The starting design is a nanobody against the bacterial UPF0225 protein F6R98_18180. It sits with CDR3 making most of the contact and CDR1 and CDR2 holding an adjoining patch.

Target: MSSSPCPCGSGKKFSDCCGRYLDGGEYADDAERLMRSRYSAYTLRREDYLLATWYVSTRPAALHLEETDIHTRWLGLNVKRYYCNPLQPDRAEVEFVARYKNGGGRAHRLHEISHFVREQDRWFYVDGETDND

Starting nanobody: DVQLVESGGGLVQPGGSLRLSCAASGDISSIIGEGWYRQAPGKQRELVATISRGGRTEYADSVKGRFTISRDNAKNTVYLQMNSLRPEDTAVYYCNAVPRKSPWSVEQYWGQGTLVTVSS

Here is the predicted structure of the unmutated complex.
């Protein structure tokens, strides 16, 4: 795993990329790195990481990934756009497309603009606008 | 959309019991879990108990051994059995349902709340 390519598609080894955050105790220093790490966490079913990086006002009590996502297979991530308004440096948006399968069916696309906030130098996922196929 | 209706709140003496109910209706097929939260005056809303679609439960430490969450799938109703009630359990109790929005995200729906007062 640590020498494998990072699931987020950065081209780096997992241990030098999202593994720094999932396993290494580091905090992502911008919203894009956080978003990539959350994608990697979904691929590895790391619910603890997903909840810990979810903004408190929008955080669910649980995702139950071992029950709900057992058949979901993630196929890739393409980050489209990163936006941070200089007048609101503690807010950011990341637009991405991820591909996945549910069971044996055809591949689907998840297209989302995710919203992030920074508190005490830590970025958190808030919510997003999604457009699934 | 999901609609949640709580019932069963009221006034009870310390040491007493209450059973809260939360009936769910609407587009409920995608719900992955339900929970009970509470909010005392001047405090933040806090998680009390959760139950997954598969029946797995978790509890806040302050209520373990005294409260039990359960679900009747035929009635689409979640219950909170509250035993050995204490004055610090006084709060408005809210039912929460979490339907899946996408593989990446969930939605949350809340009831209007039901008041539980534990007082002599």
């Amino acid at each position: 795993m640590s020498s494998s390519p990072c699931p987020c598609g950065s081209g780096k080894k997992f241990s030098d990329c999202c593994g720094r955050y999932l396993d290494g105790g580091e905090y992502a220093d911008d919203a894009e790195r956080l978003m990539r790490s959350r994608y990697s966490a979904y691929t590895l079913r790391r619910e603890d990481y997903l909840l810990a990086t979810w903004y408190v006002s929008t955080r669910p009590a649980a995702l139950h990934l071992e029950e709900t996502d057992i058949h979901t297979r993630w196929l890739g991530l393409n980050v489209k756009r990163y936006y941070c308004n200089p007048l609101q440096p503690d807010r950011a948006e990341v637009e991405f497309v991820a591909r996945y399968k549910n069971g044996g069916g055809r591949a689907h696309r998840l297209h989302e603009i995710s919203h992030f906030v920074r508190e005490q130098d830590r970025w958190f996922y808030v919510d997003g606008e999604t457009d699934n196929d | 959309d999901v609609q949640l209706v709580e019932s069963g709140g009221g006034l009870v003496q310390p040491g007493g019991s209450l059973r809260l109910s939360c009936a769910a209706s609407g587009d409920i097929s995608s719900i992955i879990g339900e929970g009970w939260y509470r909010q005392a005056p001047g405090k933040q809303r806090e998680l009390v108990a959760t139950i997954s679609r598969g029946g797995r439960t978790e509890y806040a430490d302050s209520v373990k051994g005294r409260f039990t969450i359960s679900r009747d799938n035929a009635k689409n109703t979640v219950y909170l059995q509250m035993n050995s009630l204490r004055p610090e359990d006084t709060a408005v109790y809210y039912c929460n349902a979490v339907p899946r929005k996408s593989p990446w995200s969930v939605e949350q729906y809340w009831g209007q709340g039901t008041l539980v007062t534990v007082s002599s």

Numbering runs sequentially along each chain, with no antibody scheme. All structures and binding outcomes here are computational estimates, and none has been measured.

In CDR3, Trp104 nestles among target residues including Tyr39, Tyr42, Phe96 and Leu110, while Arg100 forms a salt bridge with target Asp69. Val106 and Gln108 lie around target Pro60. In CDR2, Ser52 and the backbone of Gly54 hydrogen bond to target Glu67. Each design below is built on the current lead, initially this one.

Changing Gly33 to Asp in CDR1 and Ser52 to Ala in CDR2 gives a design that underperforms in silico. Asp33 gains a hydrogen bond to target His64, but alanine lacks the hydroxyl that bonded to target Glu67. The binder's Gly54 and Lys101 also lose their hydrogen bonds, so the losses probably outweigh the gain.

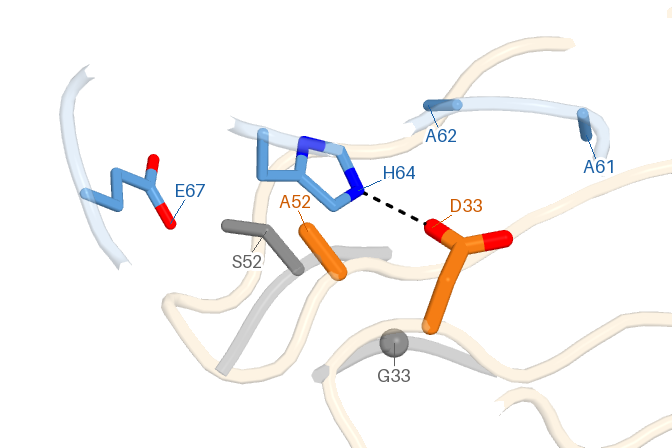
Gly33 to Asp and Ser52 to Ala near target His64 and Glu67, with old side chains gray, new ones orange and target residues blue. Throughout, dashed lines are the polar contacts of just the one model drawn; the text counts only contacts that most of the models share.

With Arg100 to Ile and Ser105 to Val, both in CDR3, the modelled interface deteriorates. Isoleucine cannot replace arginine's salt bridge to target Asp69 or its hydrogen bond to target Thr68, and Val105 only grazes the surface, as serine did. The missing charge pair is the likelier cause.

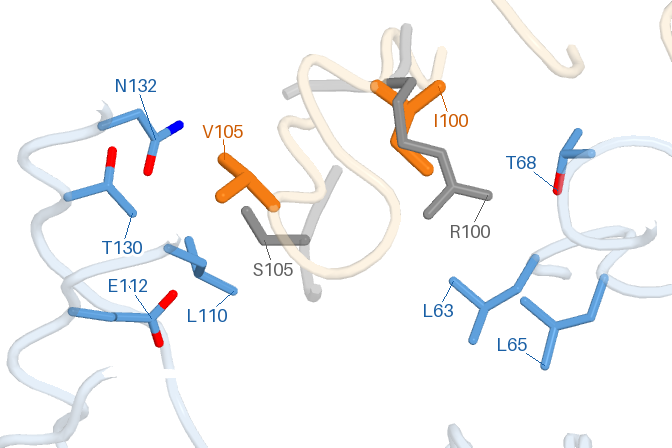
Arg100 to Ile and Ser105 to Val, with target Thr68, Glu112 and Thr130.

Ser102 to Pro, alone in CDR3, is computed to be strongly unfavorable. Serine only brushes target Leu110, Thr130 and Asn132, yet with proline the nanobody has no reliable placement. Proline restricts the backbone and removes an amide hydrogen, which may disrupt the loop's shape.

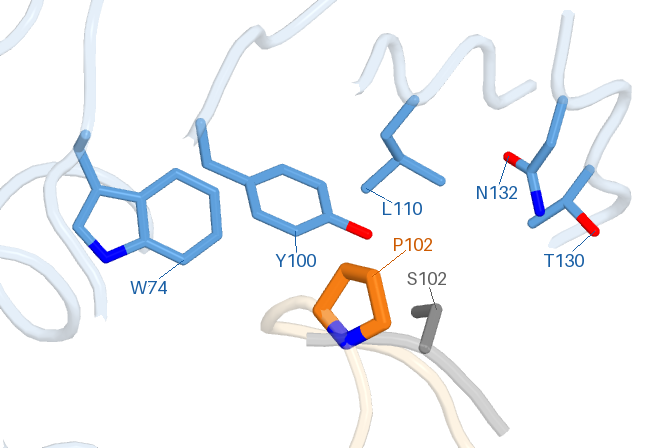
Ser102 to Pro near target Leu110, Thr130 and Asn132.

The combination of Ser52 to Lys, Arg53 to Tyr and Ser102 to Thr is far inferior by the score. No trustworthy complex emerges, so there are no new contacts to read. A long lysine may fit poorly where serine sat against target His64 and Glu67, but its effect is not isolated.

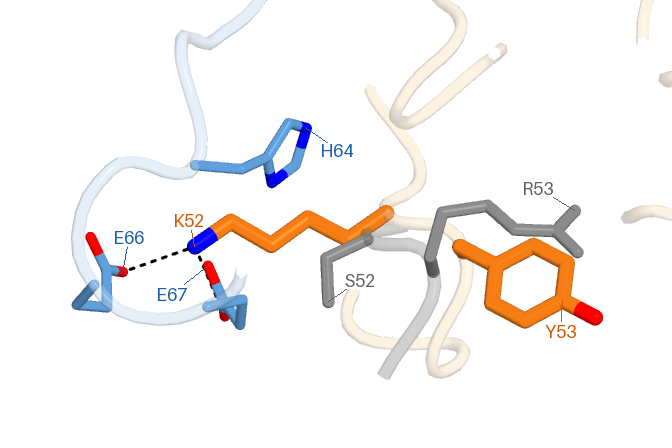
Ser52 to Lys and Arg53 to Tyr beside target His64 and Glu67.

Substituting Trp104 to Met gives a design predicted to bind more tightly. Methionine keeps the packing against target Tyr39, Tyr42, Phe96 and Leu110 and the backbone hydrogen bond to Tyr42. It gives up target Met35, Arg38, Tyr125 and a hydrogen bond to Glu112, while gaining Trp74. A flexible hydrophobic chain may settle into this aromatic pocket more comfortably than a rigid indole. This becomes the current lead.

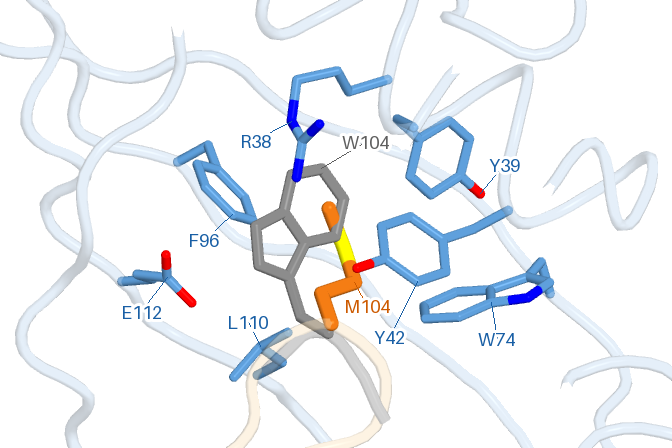
Trp104 to Met among target Tyr39, Tyr42, Trp74, Phe96 and Leu110.

Lys101 to Arg with Pro103 to Ala underperforms badly in silico. In the lead, Lys101 bonds to the backbone of target Gly128 and Pro103 rests on target Trp74 and Tyr100. The variant cannot be placed with confidence. Losing proline's rigidity or accommodating arginine's broader head could each contribute.

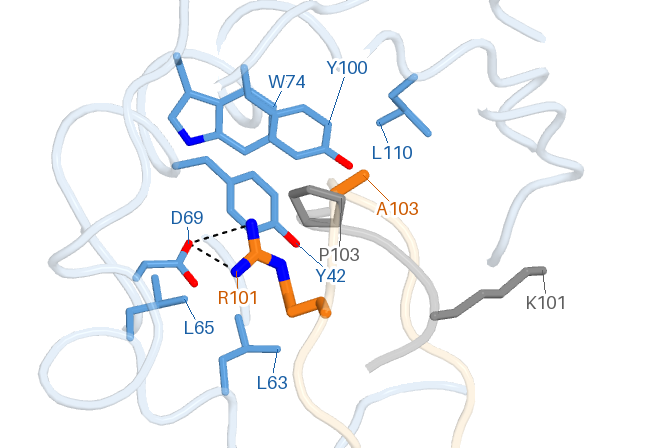
Lys101 to Arg and Pro103 to Ala, with target Trp74 and Tyr100.

After Glu34 to Leu in CDR1 and Glu58 to Ile in CDR2, the modelled interface improves. The contacts explain little: Leu34 makes no consistent contact, Ile58 only skims target Ala61, Ala62 and His64, and the binder's Gln108 loses its packing on target Pro60. Removing negative charge might help at a site containing several acidic residues. Both substitutions join Met104 in the current lead.

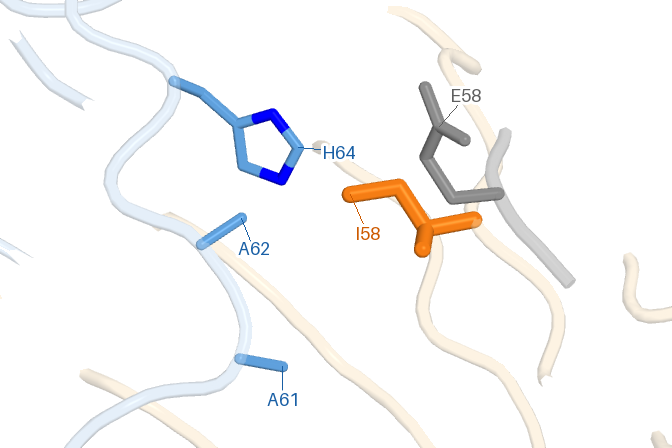
Glu58 to Ile near target Ala61, Ala62 and His64.

A design carrying Ser52 to His, Lys101 to Thr and Val106 to Tyr is predicted to bind much more weakly, and it finds no dependable binding mode. It replaces the hydrogen bond partners of target Glu67 and Gly128 and puts a large ring where valine met target Trp54 and Pro60. Any of these could be responsible.

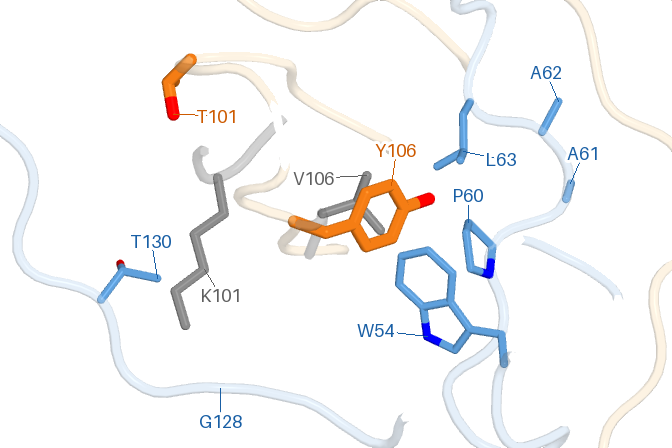
Lys101 to Thr and Val106 to Tyr, with target Trp54, Pro60 and Gly128.

Met104 to Val is inferior by the score. Valine retains the backbone bond to target Tyr42 and still touches Tyr42, Trp74 and Leu110, but it no longer reaches Tyr39 or Phe96. The pocket appears to need length as well as hydrophobicity, and methionine stays.

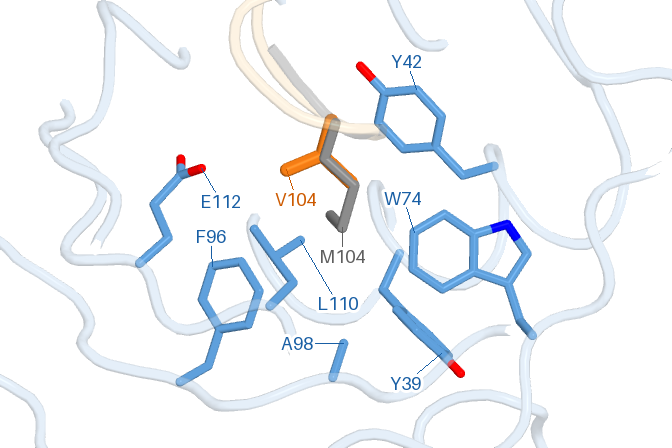
Met104 to Val among target Tyr39, Tyr42, Trp74 and Phe96.

Together, Gly54 to Phe, Ser102 to Thr and Met104 to Ala are computed to be highly unfavorable. The complex is too uncertain to interpret. Alanine presumably leaves the pocket even emptier than valine does, and phenylalanine may disturb the backbone that bonded to target Glu67.

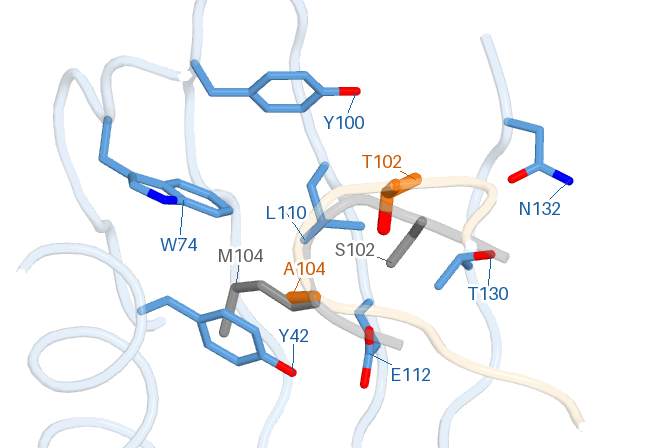
Ser102 to Thr and Met104 to Ala, with target Tyr42, Trp74 and Leu110.

The design with Pro99 to Lys, Arg100 to Lys and Pro103 to Lys outperforms the lead in silico. Lys99, like the proline before it, has no stable contact. Lys100 keeps the salt bridge to target Asp69 but drops the bond to Thr68. Lys103 preserves the packing on target Trp74 and Tyr100, and adds a salt bridge to Asp69 and hydrogen bonds to the target's Thr72 and Asn102.

Lysine plausibly suits position 103 because its hydrocarbon stem can lie on aromatic rings while its charged tip reaches polar partners, though its contribution is not isolated here. All three lysines carry forward into the current lead.

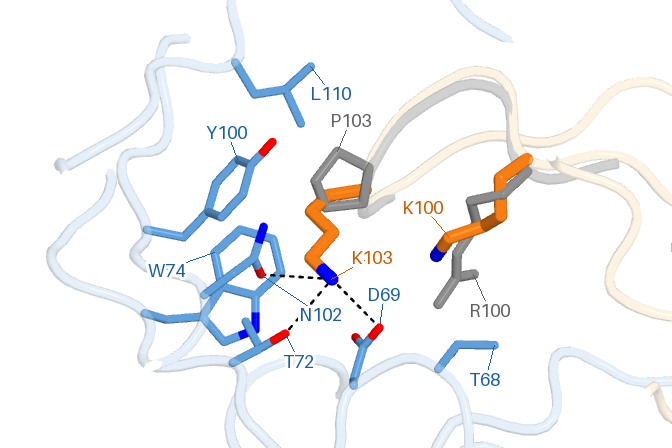
Arg100 to Lys and Pro103 to Lys, with target Asp69, Thr72, Trp74, Tyr100 and Asn102.

Weaker binding is predicted for Thr50 to Tyr, Ser102 to Asn and Lys103 to Met. In CDR2, Tyr50 meets target Ala61 as threonine did. The binder's new Asn102 trades target Thr130 for Leu110 and a hydrogen bond to Glu112. Met103 keeps lysine's packing but loses its salt bridge and hydrogen bonds, suggesting that the charged tip matters.

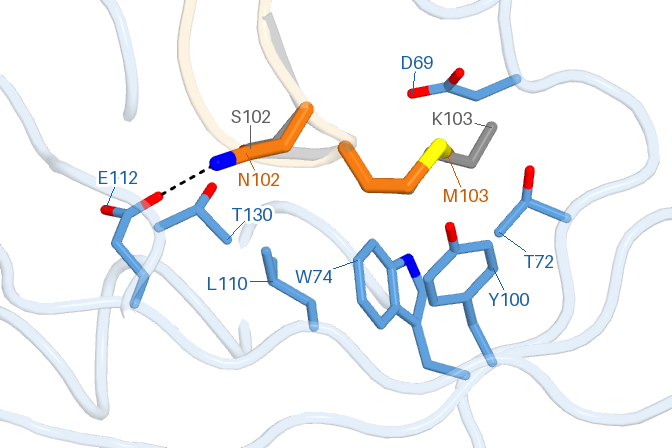
Ser102 to Asn and Lys103 to Met, with target Asp69, Thr72, Leu110 and Glu112.

With Ile32 to Arg, Ser52 to Arg and Ser105 to Asn, the modelled interface deteriorates sharply. In CDR1, Arg32 exchanges packing on target Leu63 and Thr68 for contacts that include a bond to the Leu63 backbone and a salt bridge to Asp69. Asn105 bonds to target Tyr125, while Arg52 loses the bond to target Glu67. New polar contacts carry a cost in displaced water, and here they apparently fail to repay what is lost.

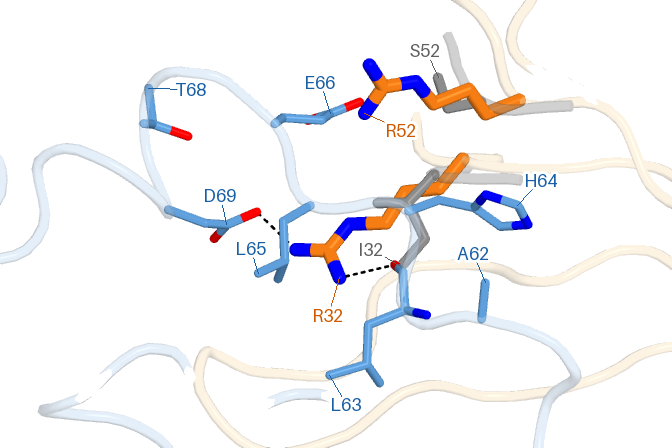
Ile32 to Arg and Ser52 to Arg near target Leu63, His64 and Asp69.

Ile51 to Pro plus Lys103 to Phe comes out far inferior by the score. Phe103 abandons lysine's polar partners and moves onto target Tyr39, Tyr42 and Leu110, while the binder's Met104 loses target Trp74 and Leu110. The two side chains seem to compete for one pocket. Pro51 may also distort CDR2, since neighboring Ser52 stops packing against target His64.

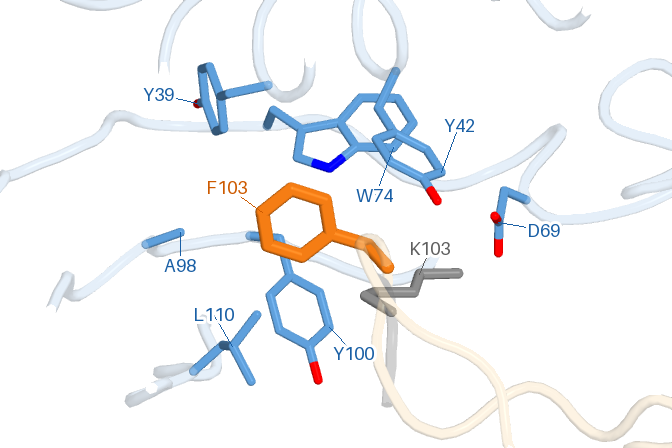
Lys103 to Phe, with target Tyr39, Tyr42, Asp69, Trp74 and Leu110.

Arg53 to Ser with Ser105 to Pro is about level by the score. Position 53 stays marginal to target Glu67, and Pro105 gains packing on target Glu112 and Thr130 with no clear net benefit. Proline thus appears tolerated here, unlike at binder position 102. The lead is unchanged.

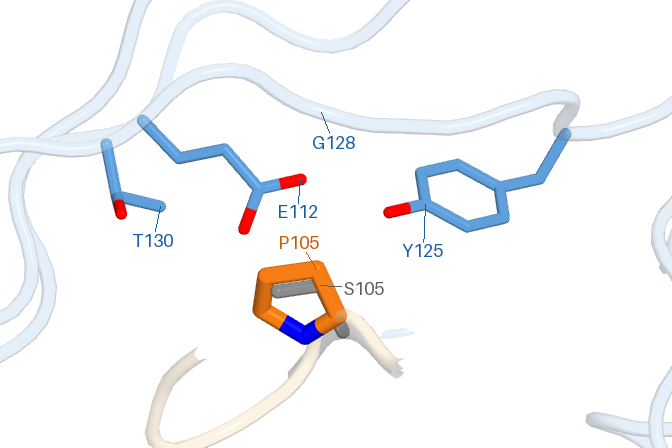
Ser105 to Pro beside target Glu112 and Thr130.

Combining Arg53 to Ile, Ser102 to Thr and Lys103 to Ser is computed to be unfavorable. Ile53 remains peripheral, and Thr102 shifts from target Thr130 to Leu110. Ser103 still touches target Trp74 and Tyr100 but makes none of lysine's polar contacts, probably because it is short and uncharged.

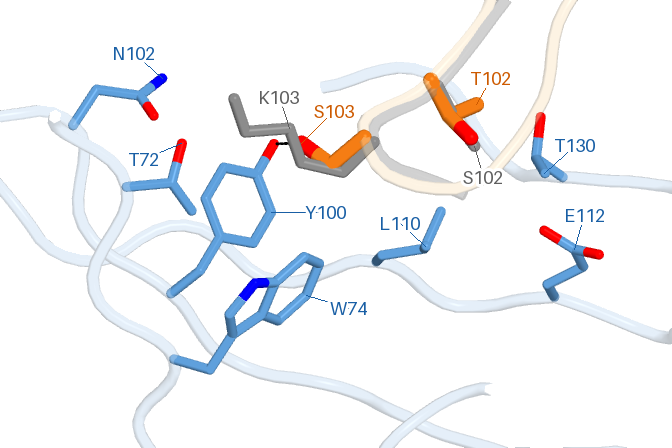
Ser102 to Thr and Lys103 to Ser, with target Trp74, Tyr100, Leu110 and Thr130.

Arg56 to Met in CDR2 leaves predicted binding essentially unchanged and is not kept. Either side chain only brushes target His64 and Glu67, so this charge seems to contribute little.

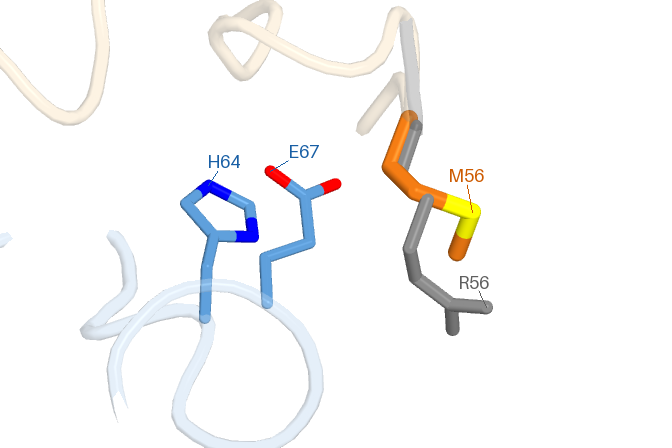
Arg56 to Met near target His64 and Glu67.

A design with Ser52 to Thr, Lys101 to Leu and Ser102 to Asn underperforms in silico. Thr52 preserves serine's contacts, the new asparagine again bonds to target Glu112, and Lys100 gains a bond to target Thr68. However, Leu101 cannot bond to the backbone of target Gly128, and Thr50 slips off target Ala61. Those losses may explain the result, although the change at 102 could share the blame.

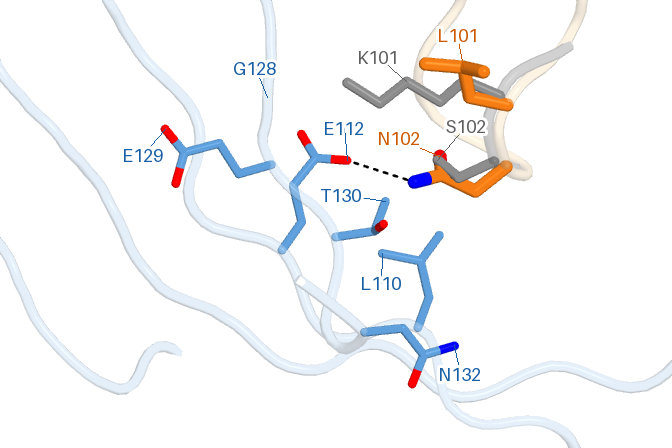
Lys101 to Leu and Ser102 to Asn, with target Leu110, Glu112 and Gly128.

The best design overall carries Glu34 to Leu, Glu58 to Ile, Pro99 to Lys, Arg100 to Lys, Pro103 to Lys and Trp104 to Met. It is far superior to the start by the score, and its interface is predicted with confidence.

Final nanobody: DVQLVESGGGLVQPGGSLRLSCAASGDISSIIGLGWYRQAPGKQRELVATISRGGRTIYADSVKGRFTISRDNAKNTVYLQMNSLRPEDTAVYYCNAVKKKSKMSVEQYWGQGTLVTVSS

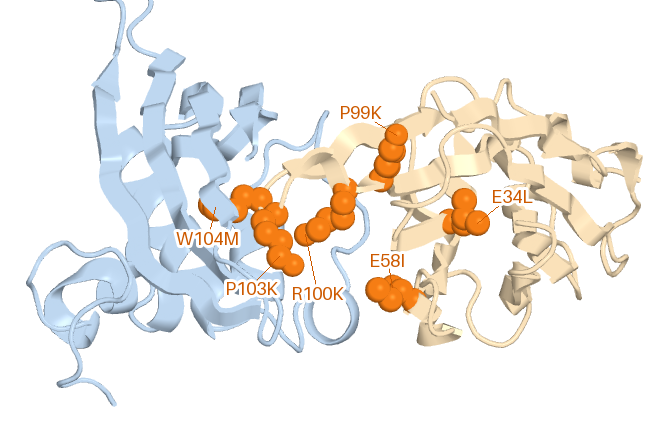
The whole final complex, with the target pale blue, the binder pale orange and side chains that differ from the start as orange spheres.

For this target, the predictions favor a binder anchored through CDR3. Position 104 does best with a long, flexible hydrophobic side chain in the aromatic pocket, and single substitutions put methionine ahead of both tryptophan and valine. The evidence from combined substitutions is less direct. It favors lysine at 103 to span aromatic and polar partners, a positive charge at 100 facing target Asp69, and lysine at 101 for the backbone of target Gly128.

Around that core, the models favor keeping a small hydroxyl side chain at 52 and glycine at 54 for target Glu67, along with the hydrophobic packing of Ile32 and Val106. They also prefer hydrophobic residues to the glutamate pair at 34 and 58, while binder positions 53, 56 and 105 show some tolerance. They argue against proline at 102, where no design replacing serine comes out ahead, and against a short residue at 104. Bulky residues at 52 and an aromatic ring at 103 also look risky, as does giving up established contacts just to add polar ones.